Student: The target is a HEAT repeat-containing protein from Actinomycetes: MTGPEFDECDCPENVDASLDRAEPGAGPALLWLVLDESHPAAVVLPRIKRGLRSRDPQTRANALQSLGHFGRLHREIDDESLALLRIALHDRTVLGGYQLRGYADNAAGDIGSFVPRHRLPRWLRRRHAGPWRPRPLRR

The starting minibinder is: MDPRLKAVMERIERNVENGFPETVEAVADAIQDAGLSLDQLKELLAFAKEQAKKVPKSNLKGALWVDGIPHRLDQMILYLEEEEAA

Predicted starting complex, target first:
């Protein structure tokens, strides 16, 4: 018994259909699309942005997770995504005991760590200390 | 193969085989302490992704662990790439 969220859920057309119909599985499908790593940024990022605009808080949370993964995996971002992220950083909607702005904060951390800083707006650079650095050696 | 790289590969493999007895943090610290080159970290990342395929998605502890190791490797790889940029 194969569920629709497995091998077939990572194609862009299935994500589009799920978003079009506002299905509960749209967020997980979006996560699988970005984590598959076989799709170029031009395929993935528009669908993440659709998820960020969803009226469904679960889909928005998964889109925020996907945006963080996108920054890590592709090392790039666009201005529209940054604008949507900034809005989400103030979103107090509660989902499963957490606020959506917490998901946004995690995404901002990933973007701040992995996307070149010269591409990042000042508001994000002020918020985030920069890329991961190794701990100092001890003697 | 460099013994340091071999040791961390075997450590990842043992965690996958034995149900993840060590935390992501402990393994990531060991990887950092091994002092691997950029090329070695990329090789380790590919190995870790192959090991992750062995973990059923229904294994919640395993799922968190197998995302965490590549995430930490990507951080280390970025750091070394930034240092070697010239």
């Amino acid at each position: 018994m194969t569920g629709p969220e497995f091998d077939e859920c990572d194609c862009p057309e299935n994500v589009d259909a799920s978003l079009d119909r506002a299905e509960p599985g749209a967020g997980p499908a979006l996560l699988w699309l970005v984590l598959d790593e076989s799709h170029p940024a031009a395929v993935v990022l528009p669908r993440i942005k659709r998820g960020l605009r969803s009226r469904d808080p679960q889909t928005r949370a998964n889109a925020l997770q996907s945006l963080g993964h996108f920054g890590r995996l592709h090392r790039e971002i666009d201005d529209e995504s940054l604008a949507l992220l900034r809005i989400a950083l103030h979103d107090r909607t509660v989902l499963g005991g957490y606020q959506l702005r917490g998901y946004a904060d995690n995404a901002a951390g990933d973007i701040g760590s992995f996307v070149p800083r010269h591409r990042l707006p000042r508001w994000l650079r002020r918020r985030h200390a920069g890329p991961w650095r190794p701990r100092p050696l001890r003697r | 193969m460099d013994p340091r790289l071999k040791a961390v590969m075997e450590r990842i493999e043992r965690n996958v085989e034995n149900g993840f007895p060590e935390t992501v943090e402990a393994v990531a610290d060991a990887i950092q302490d091994a002092g691997l080159s950029l090329d070695q970290l990329k090789e380790l990342l590919a190995f870790a992704k192959e090991q992750a395929k062995k973990v059923p998605k229904s294994n919640l502890k395993g799922a968190l662990w197998v995302d965490g190791i590549p995430h930490r490797l990507d951080q280390m790889i970025l750091y070394l790439e930034e240092e070697e940029a010239a």

Tutor: Every structure and outcome we discuss is a computed prediction, not a laboratory measurement.

Student: The first round puts asparagine in place of the binder's Asp67, in helix 4, which grazes the target's His69 and Arg72. Would that make the binder better?

Tutor: Probably, yes, so it becomes the parent, the design that edits build on. The pose shifts, and Asn67 brushes the target's Trp32 and Leu35. A neutral amide may suit those nonpolar neighbours better than a charge.

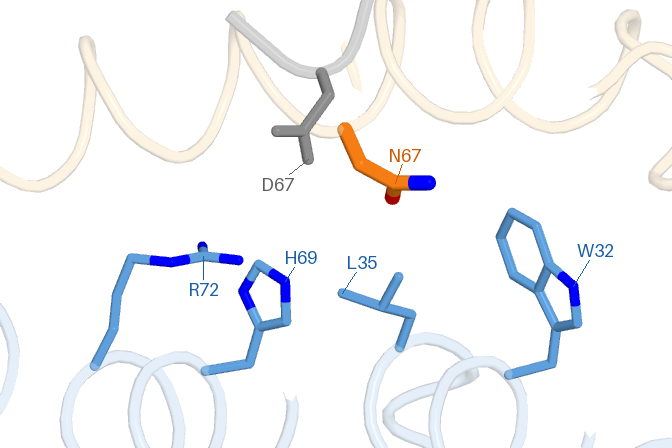
Asparagine (orange) in place of the binder's Asp67 (gray), with the target's Trp32, Leu35, His69 and Arg72 in blue. These views use one predicted model apiece and draw its polar contacts as dashes; the text counts only contacts that most of the models share.

Student: The binder's His71, in helix 4, lies against the target's Arg72 and Phe114 and hydrogen-bonds to Asp110. True or false: lysine in place of His71 weakens predicted binding.

Tutor: False; it barely shifts, and the parent stays. Lysine forms a salt bridge with Asp110 but leaves Phe114, which may be an even trade.

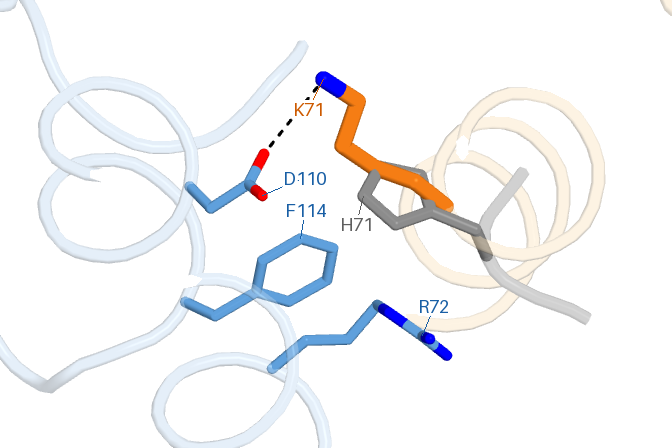
Lysine in place of His71, with the target's Arg72, Asp110 and Phe114.

Student: Next come lysine in place of Phe20, a loop residue with no lasting target contact, and methionine in place of Glu82, which grazes the target's Pro131 from helix 4. Does the pair hurt?

Tutor: No, it is predicted to help, and both edits are kept. Lys20 makes no steady contact either, while Met82 settles on Pro131, plausibly a good nonpolar match. The binder's Asp33 loses its salt bridge to the target's Arg135, though other packing grows. Neither edit can be credited alone.

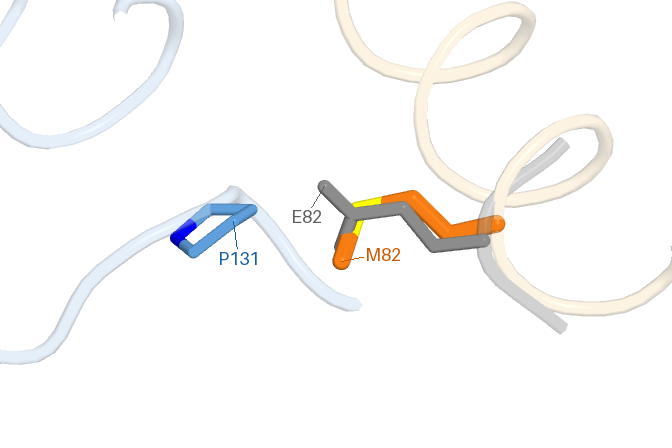
Methionine in place of Glu82, with the target's Pro131.

Student: Lys49, in the binder's helix 3, rests on the target's Glu37 and forms a salt bridge with it. Is valine in place of Lys49 something I'd regret ordering?

Tutor: Probably; modelled binding gets worse, so we keep lysine. Valine hardly reaches Glu37, and likely lacks both the length and the charge needed.

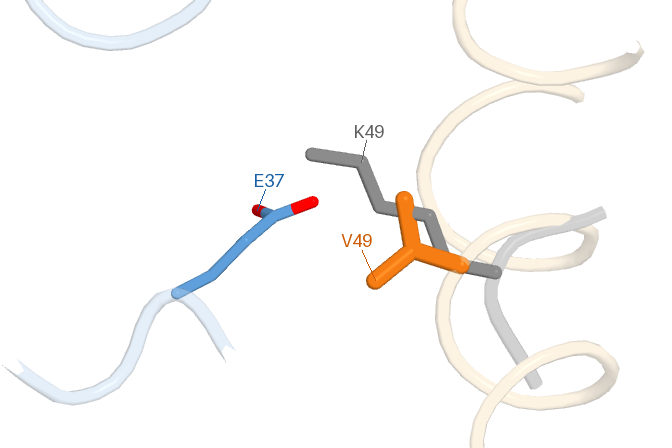
Valine in place of Lys49, with the target's Glu37.

Student: Does glycine in place of Pro70, which skims the target's Arg72 from helix 4, bring stronger predicted binding than the parent's?

Tutor: Yes, and it is carried forward. Glycine only skims Arg72 too, so contacts don't explain the gain. Removing a proline may let the helix settle more comfortably.

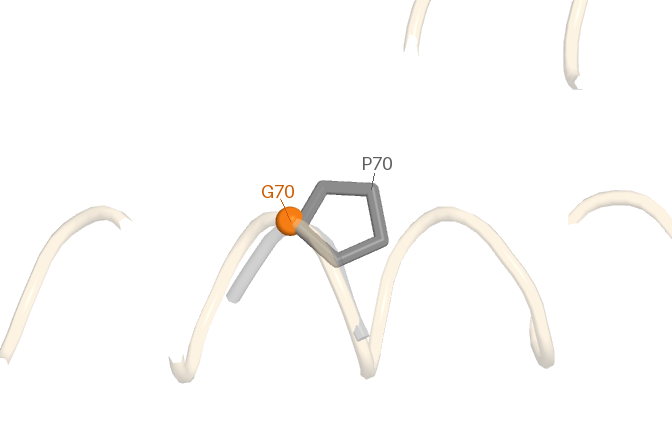
Glycine in place of Pro70, with no target residue close enough to draw.

Student: In this parent, Asn67 leans on the target's Leu35 and hydrogen-bonds to Arg72. Would tyrosine in place of Asn67 make the binder better?

Tutor: Probably not; it looks worse and is dropped. Tyrosine keeps Leu35 but loses the hydrogen bond, suggesting that a compact, neutral polar group fits best.

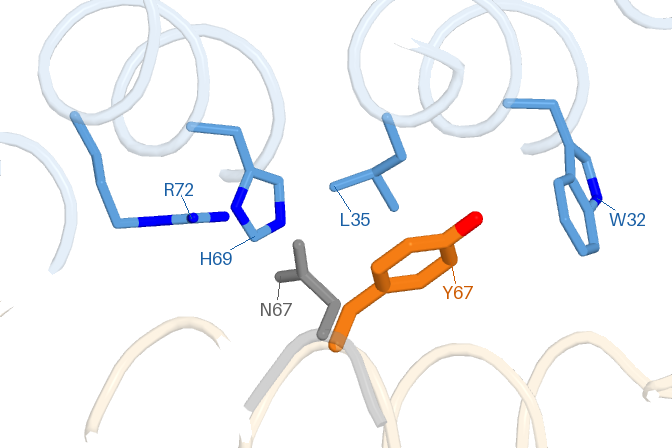
Tyrosine in place of Asn67, with the target's Trp32, Leu35, His69 and Arg72.

Student: The binder's Leu64, in helix 4, lightly touches the target's Leu31, Leu35 and His69. True or false: threonine in place of Leu64 weakens predicted binding.

Tutor: True, so leucine stays. Threonine holds no steady contact, and the binder's Leu60 comes off the target's Pro28 and Trp32. Leu64 may support this hydrophobic patch more than its light contacts suggest.

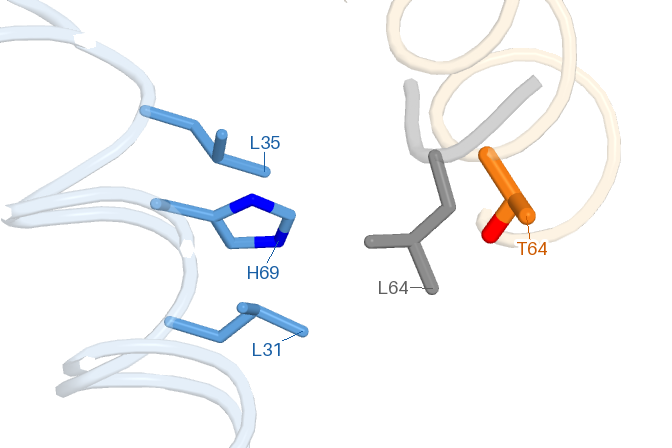
Threonine in place of Leu64, with the target's Leu31, Leu35 and His69.

Student: Ala63, in the same helix, sits against the target's Trp32. Does valine in place of Ala63 hurt?

Tutor: Yes, it badly hurts predicted binding and is discarded. Valine still meets Trp32, but the pose moves and the binder's Leu60 loses the target's Pro28. There is probably little room for a branched side chain.

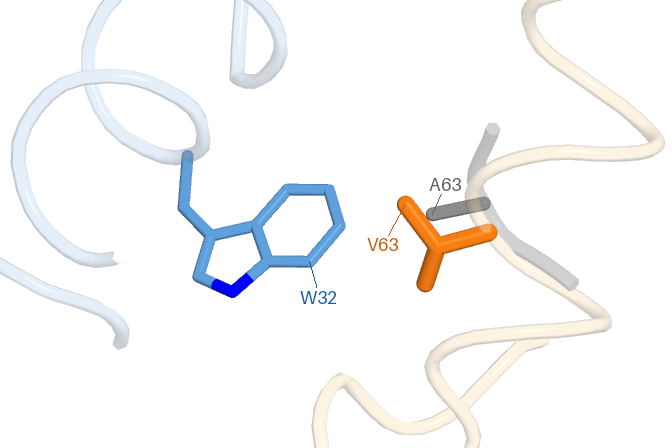
Valine in place of Ala63, with the target's Trp32.

Student: Asp74, in helix 4, nestles against the target's Arg72 and Phe114, forming a salt bridge with the arginine. Would I regret ordering tyrosine in place of Asp74?

Tutor: Probably; predicted binding gets far worse, so aspartate stays. No reliable pose emerges to show new contacts. Presumably a bulky neutral ring cannot replace a small acid beside arginine.

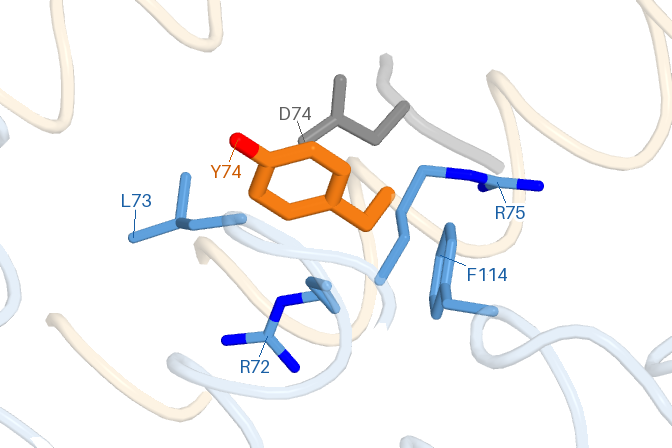
Tyrosine in place of Asp74, with the target's Arg72, Leu73, Arg75 and Phe114.

Student: Asp33, in the binder's helix 2, again has its salt bridge to the target's Arg135 in this parent. Does phenylalanine in place of Asp33 strengthen predicted binding?

Tutor: No; it matches the parent, which stands. The ring finds the target's Leu137, while the bridge goes and the binder's Tyr79 leaves the target's Arg133. Gains and losses may cancel.

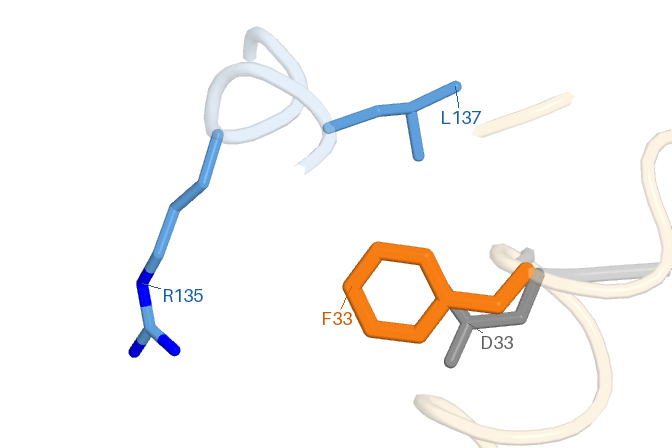
Phenylalanine in place of Asp33, with the target's Arg135 and Leu137.

Student: Would tryptophan in place of both Asp33 and Asp29, a helix 2 neighbour that grazes the target's Arg135, make the binder better?

Tutor: Probably not; it looks unchanged, and neither is kept. Both rings lie on the target's Leu137, and the binder's Trp29 also on Arg135. The binder's Gln32 shifts from the target's Trp132 toward Arg135 and Leu137. This region seems to swap contacts without profit.

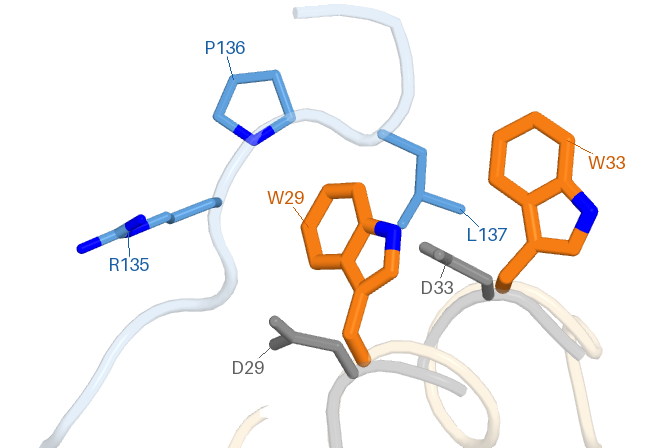
Tryptophans in place of Asp29 and Asp33, with the target's Arg135, Pro136 and Leu137.

Student: The binder's loop residue Lys57 rests on the target's Trp32 and forms a salt bridge with Asp10. His71 still meets the target's Arg72, Asp110 and Phe114. True or false: glutamate in place of Lys57, with tyrosine in place of His71, weakens predicted binding.

Tutor: True, greatly, and both are dropped. The pose shifts and Glu57 merely brushes Trp32, while Tyr71 retains histidine's partners. Repulsion between Glu57 and Asp10 is a likely cause, though the edits aren't separated.

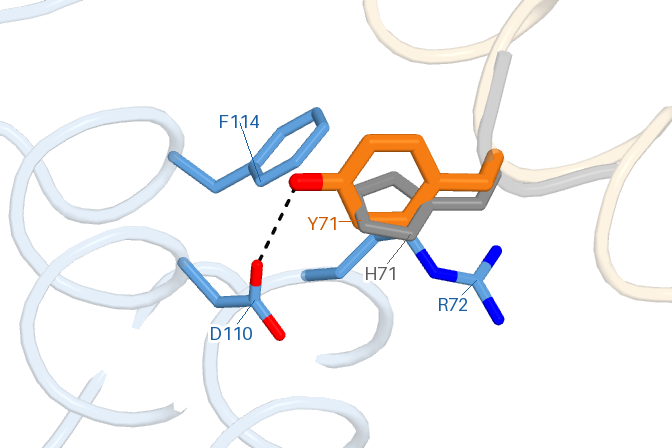
Tyrosine in place of His71, with the target's Arg72, Asp110 and Phe114.

Student: Does asparagine in place of Asp33, the partner of the target's Arg135, hurt?

Tutor: No, predicted binding is essentially unchanged, and the parent stays. Asn33 just grazes the target's Arg138, and the binder's Gln32 trades the target's Trp132 for a hydrogen bond to Arg135's backbone. That salt bridge again seems dispensable.

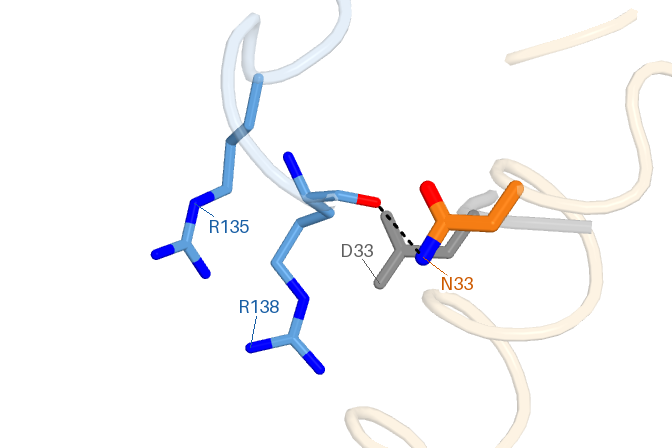
Asparagine in place of Asp33, with the target's Arg135 and Arg138.

Student: Now take serine in place of Pro56, which brushes the target's Trp32, and proline in place of Lys57, which holds Trp32 and Asp10. Would I regret ordering that loop?

Tutor: Probably; modelled binding gets far worse, so it is discarded. Neither new residue keeps a steady contact, and the binder's Leu60 and Ala63 also lose Trp32. The loop may position the start of helix 4, but either edit could be responsible.

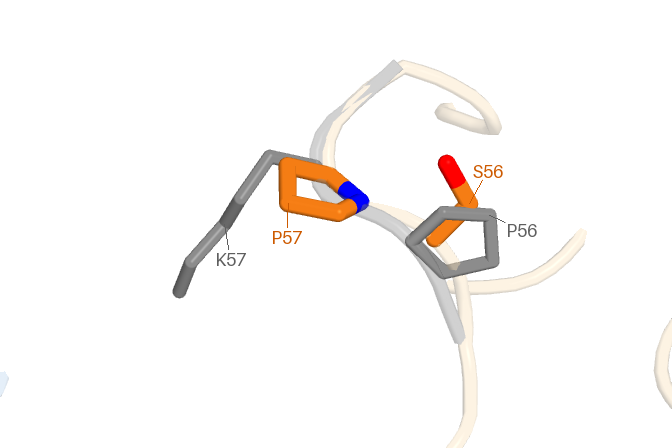
Serine in place of Pro56 and proline in place of Lys57, with the old binder laid onto the new pose and no target residue close enough to draw.

Student: Does asparagine in place of Pro56 alone, at that light contact with the target's Trp32, strengthen predicted binding?

Tutor: No, it weakens, and proline stays. Asparagine brushes Trp32 much as before, so contacts offer no explanation. Proline's rigidity may shape the loop.

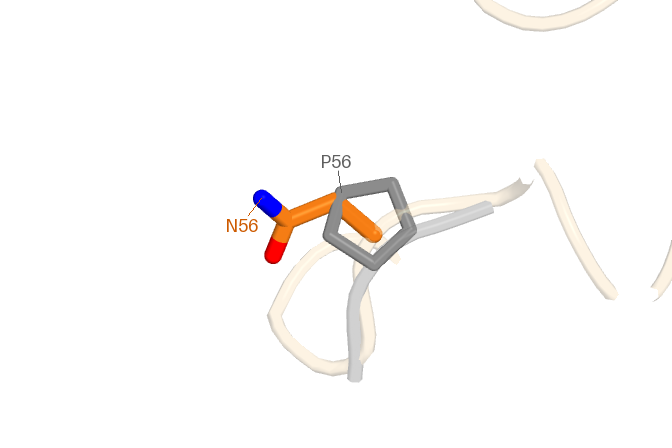
Asparagine in place of Pro56, with no target residue close enough to draw.

Student: Tyr79, in helix 4, lies across the target's Trp132, Arg133 and Pro134. Would glutamine in place of Tyr79 make the binder better?

Tutor: Probably not; it looks worse and is dropped. Glutamine touches the target's Leu137 instead, and the binder's Gln32 and Met76 both lose Trp132. The broad ring probably anchors this target loop.

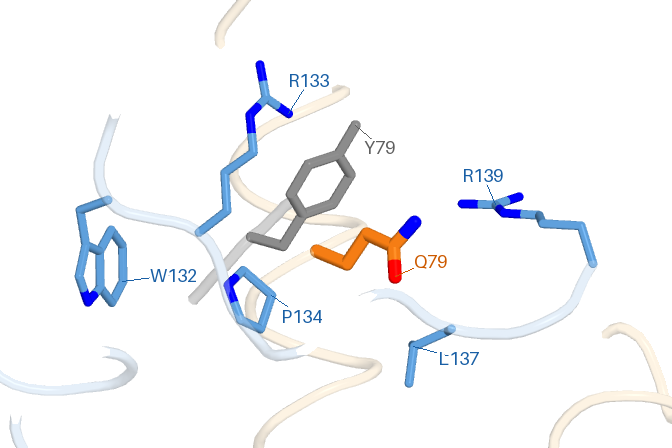
Glutamine in place of Tyr79, with the target's Trp132, Arg133, Pro134, Leu137 and Arg139.

Student: His71 still touches the target's Arg72 and Phe114 and hydrogen-bonds to Asp110. True or false: lysine in place of His71 weakens this parent's predicted binding.

Tutor: False, it strengthens it, giving a new parent. Lysine bridges to Asp110 and this time keeps Phe114 as well as Arg72, although the binder's Leu78 loses Phe114. The edits kept since its earlier try, perhaps neighbouring Gly70, may let it fit better.

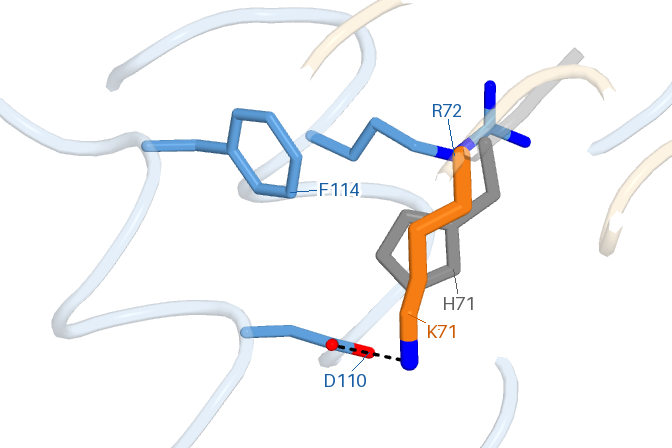
Lysine in place of His71, with the target's Arg72, Asp110 and Phe114.

Student: Next are arginine in place of Glu13, in helix 1 with no steady target contact, and glutamate in place of Gln32. That helix 2 residue touches the target's Trp132, Pro134 and Arg135, hydrogen-bonding to the arginine's backbone. Does the pair hurt?

Tutor: No, predicted binding is essentially unchanged, and neither is kept. Arg13 finds no steady partner, while Glu32 keeps glutamine's contacts and adds a salt bridge to Arg135. Charge pairing there may be worth little.

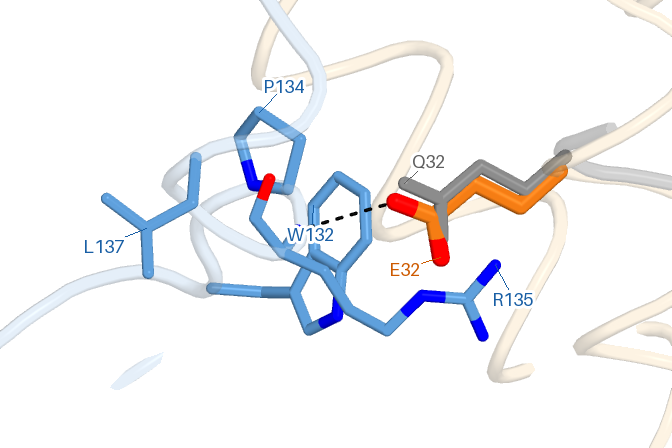
Glutamate in place of Gln32, with the target's Trp132, Pro134, Arg135 and Leu137.

Student: Is proline in place of Ala63, against the target's Trp32, something I'd regret ordering?

Tutor: Probably; predicted binding gets far worse, so alanine stays. Proline still touches Trp32, but the binder's Leu60 loses the target's Leu31, and Asp74 loses a salt bridge to the target's Arg75. Like valine, proline is bulkier than alanine, and it may also distort the helix.

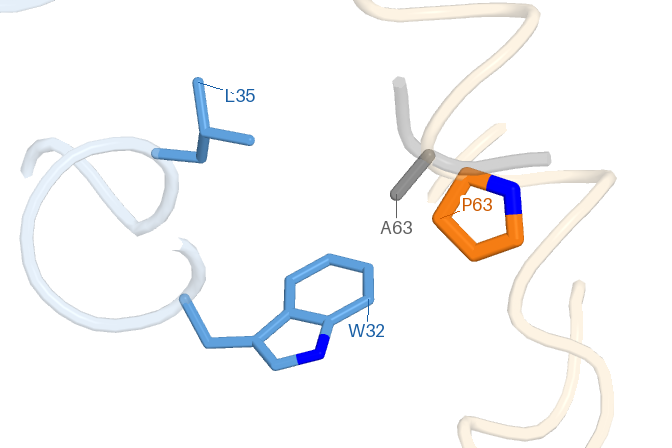
Proline in place of Ala63, with the target's Trp32 and Leu35.

Student: Which design is best overall?

Tutor: The one carrying Lys20, Asn67, Gly70, Lys71 and Met82. It is predicted to bind far better than the start, with a confidently modelled interface: MDPRLKAVMERIERNVENGKPETVEAVADAIQDAGLSLDQLKELLAFAKEQAKKVPKSNLKGALWVNGIGKRLDQMILYLEMEEAA

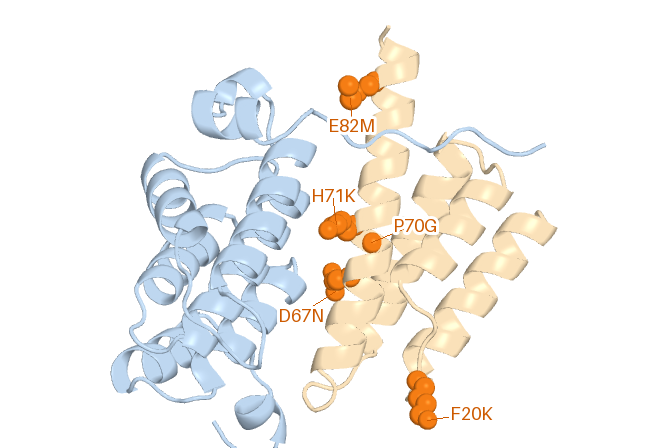
The final complex, with the target pale blue, the binder pale orange and side chains that differ from the start as orange spheres.

Student: So what does this target want from a binder?

Tutor: The predictions favor an interface carried mainly by helix 4. Around the target's Leu31, Trp32 and Leu35, they favor leucines at binder positions 60 and 64, a small alanine at 63 and a neutral amide at 67 that can reach the target's Arg72. Just before that helix, they favor Pro56, with Lys57 facing the target's Asp10.

They favor complementary charges too: the binder's Lys49 for Glu37, Lys71 for Asp110, and Asp74 for Arg72 and Arg75. Glycine beats proline at 70. The target's loop from Pro131 to Pro134 suits the binder's aromatic Tyr79, flanked by Met76 and Met82, though Met82's benefit is never isolated.

Helix 2 edits facing the target's Arg135 make little predicted difference. The edits to avoid are bulk or proline at 63, large rings at 67 or 74, smaller side chains at 49, 64 or 79, and disruption of the loop at 56 and 57.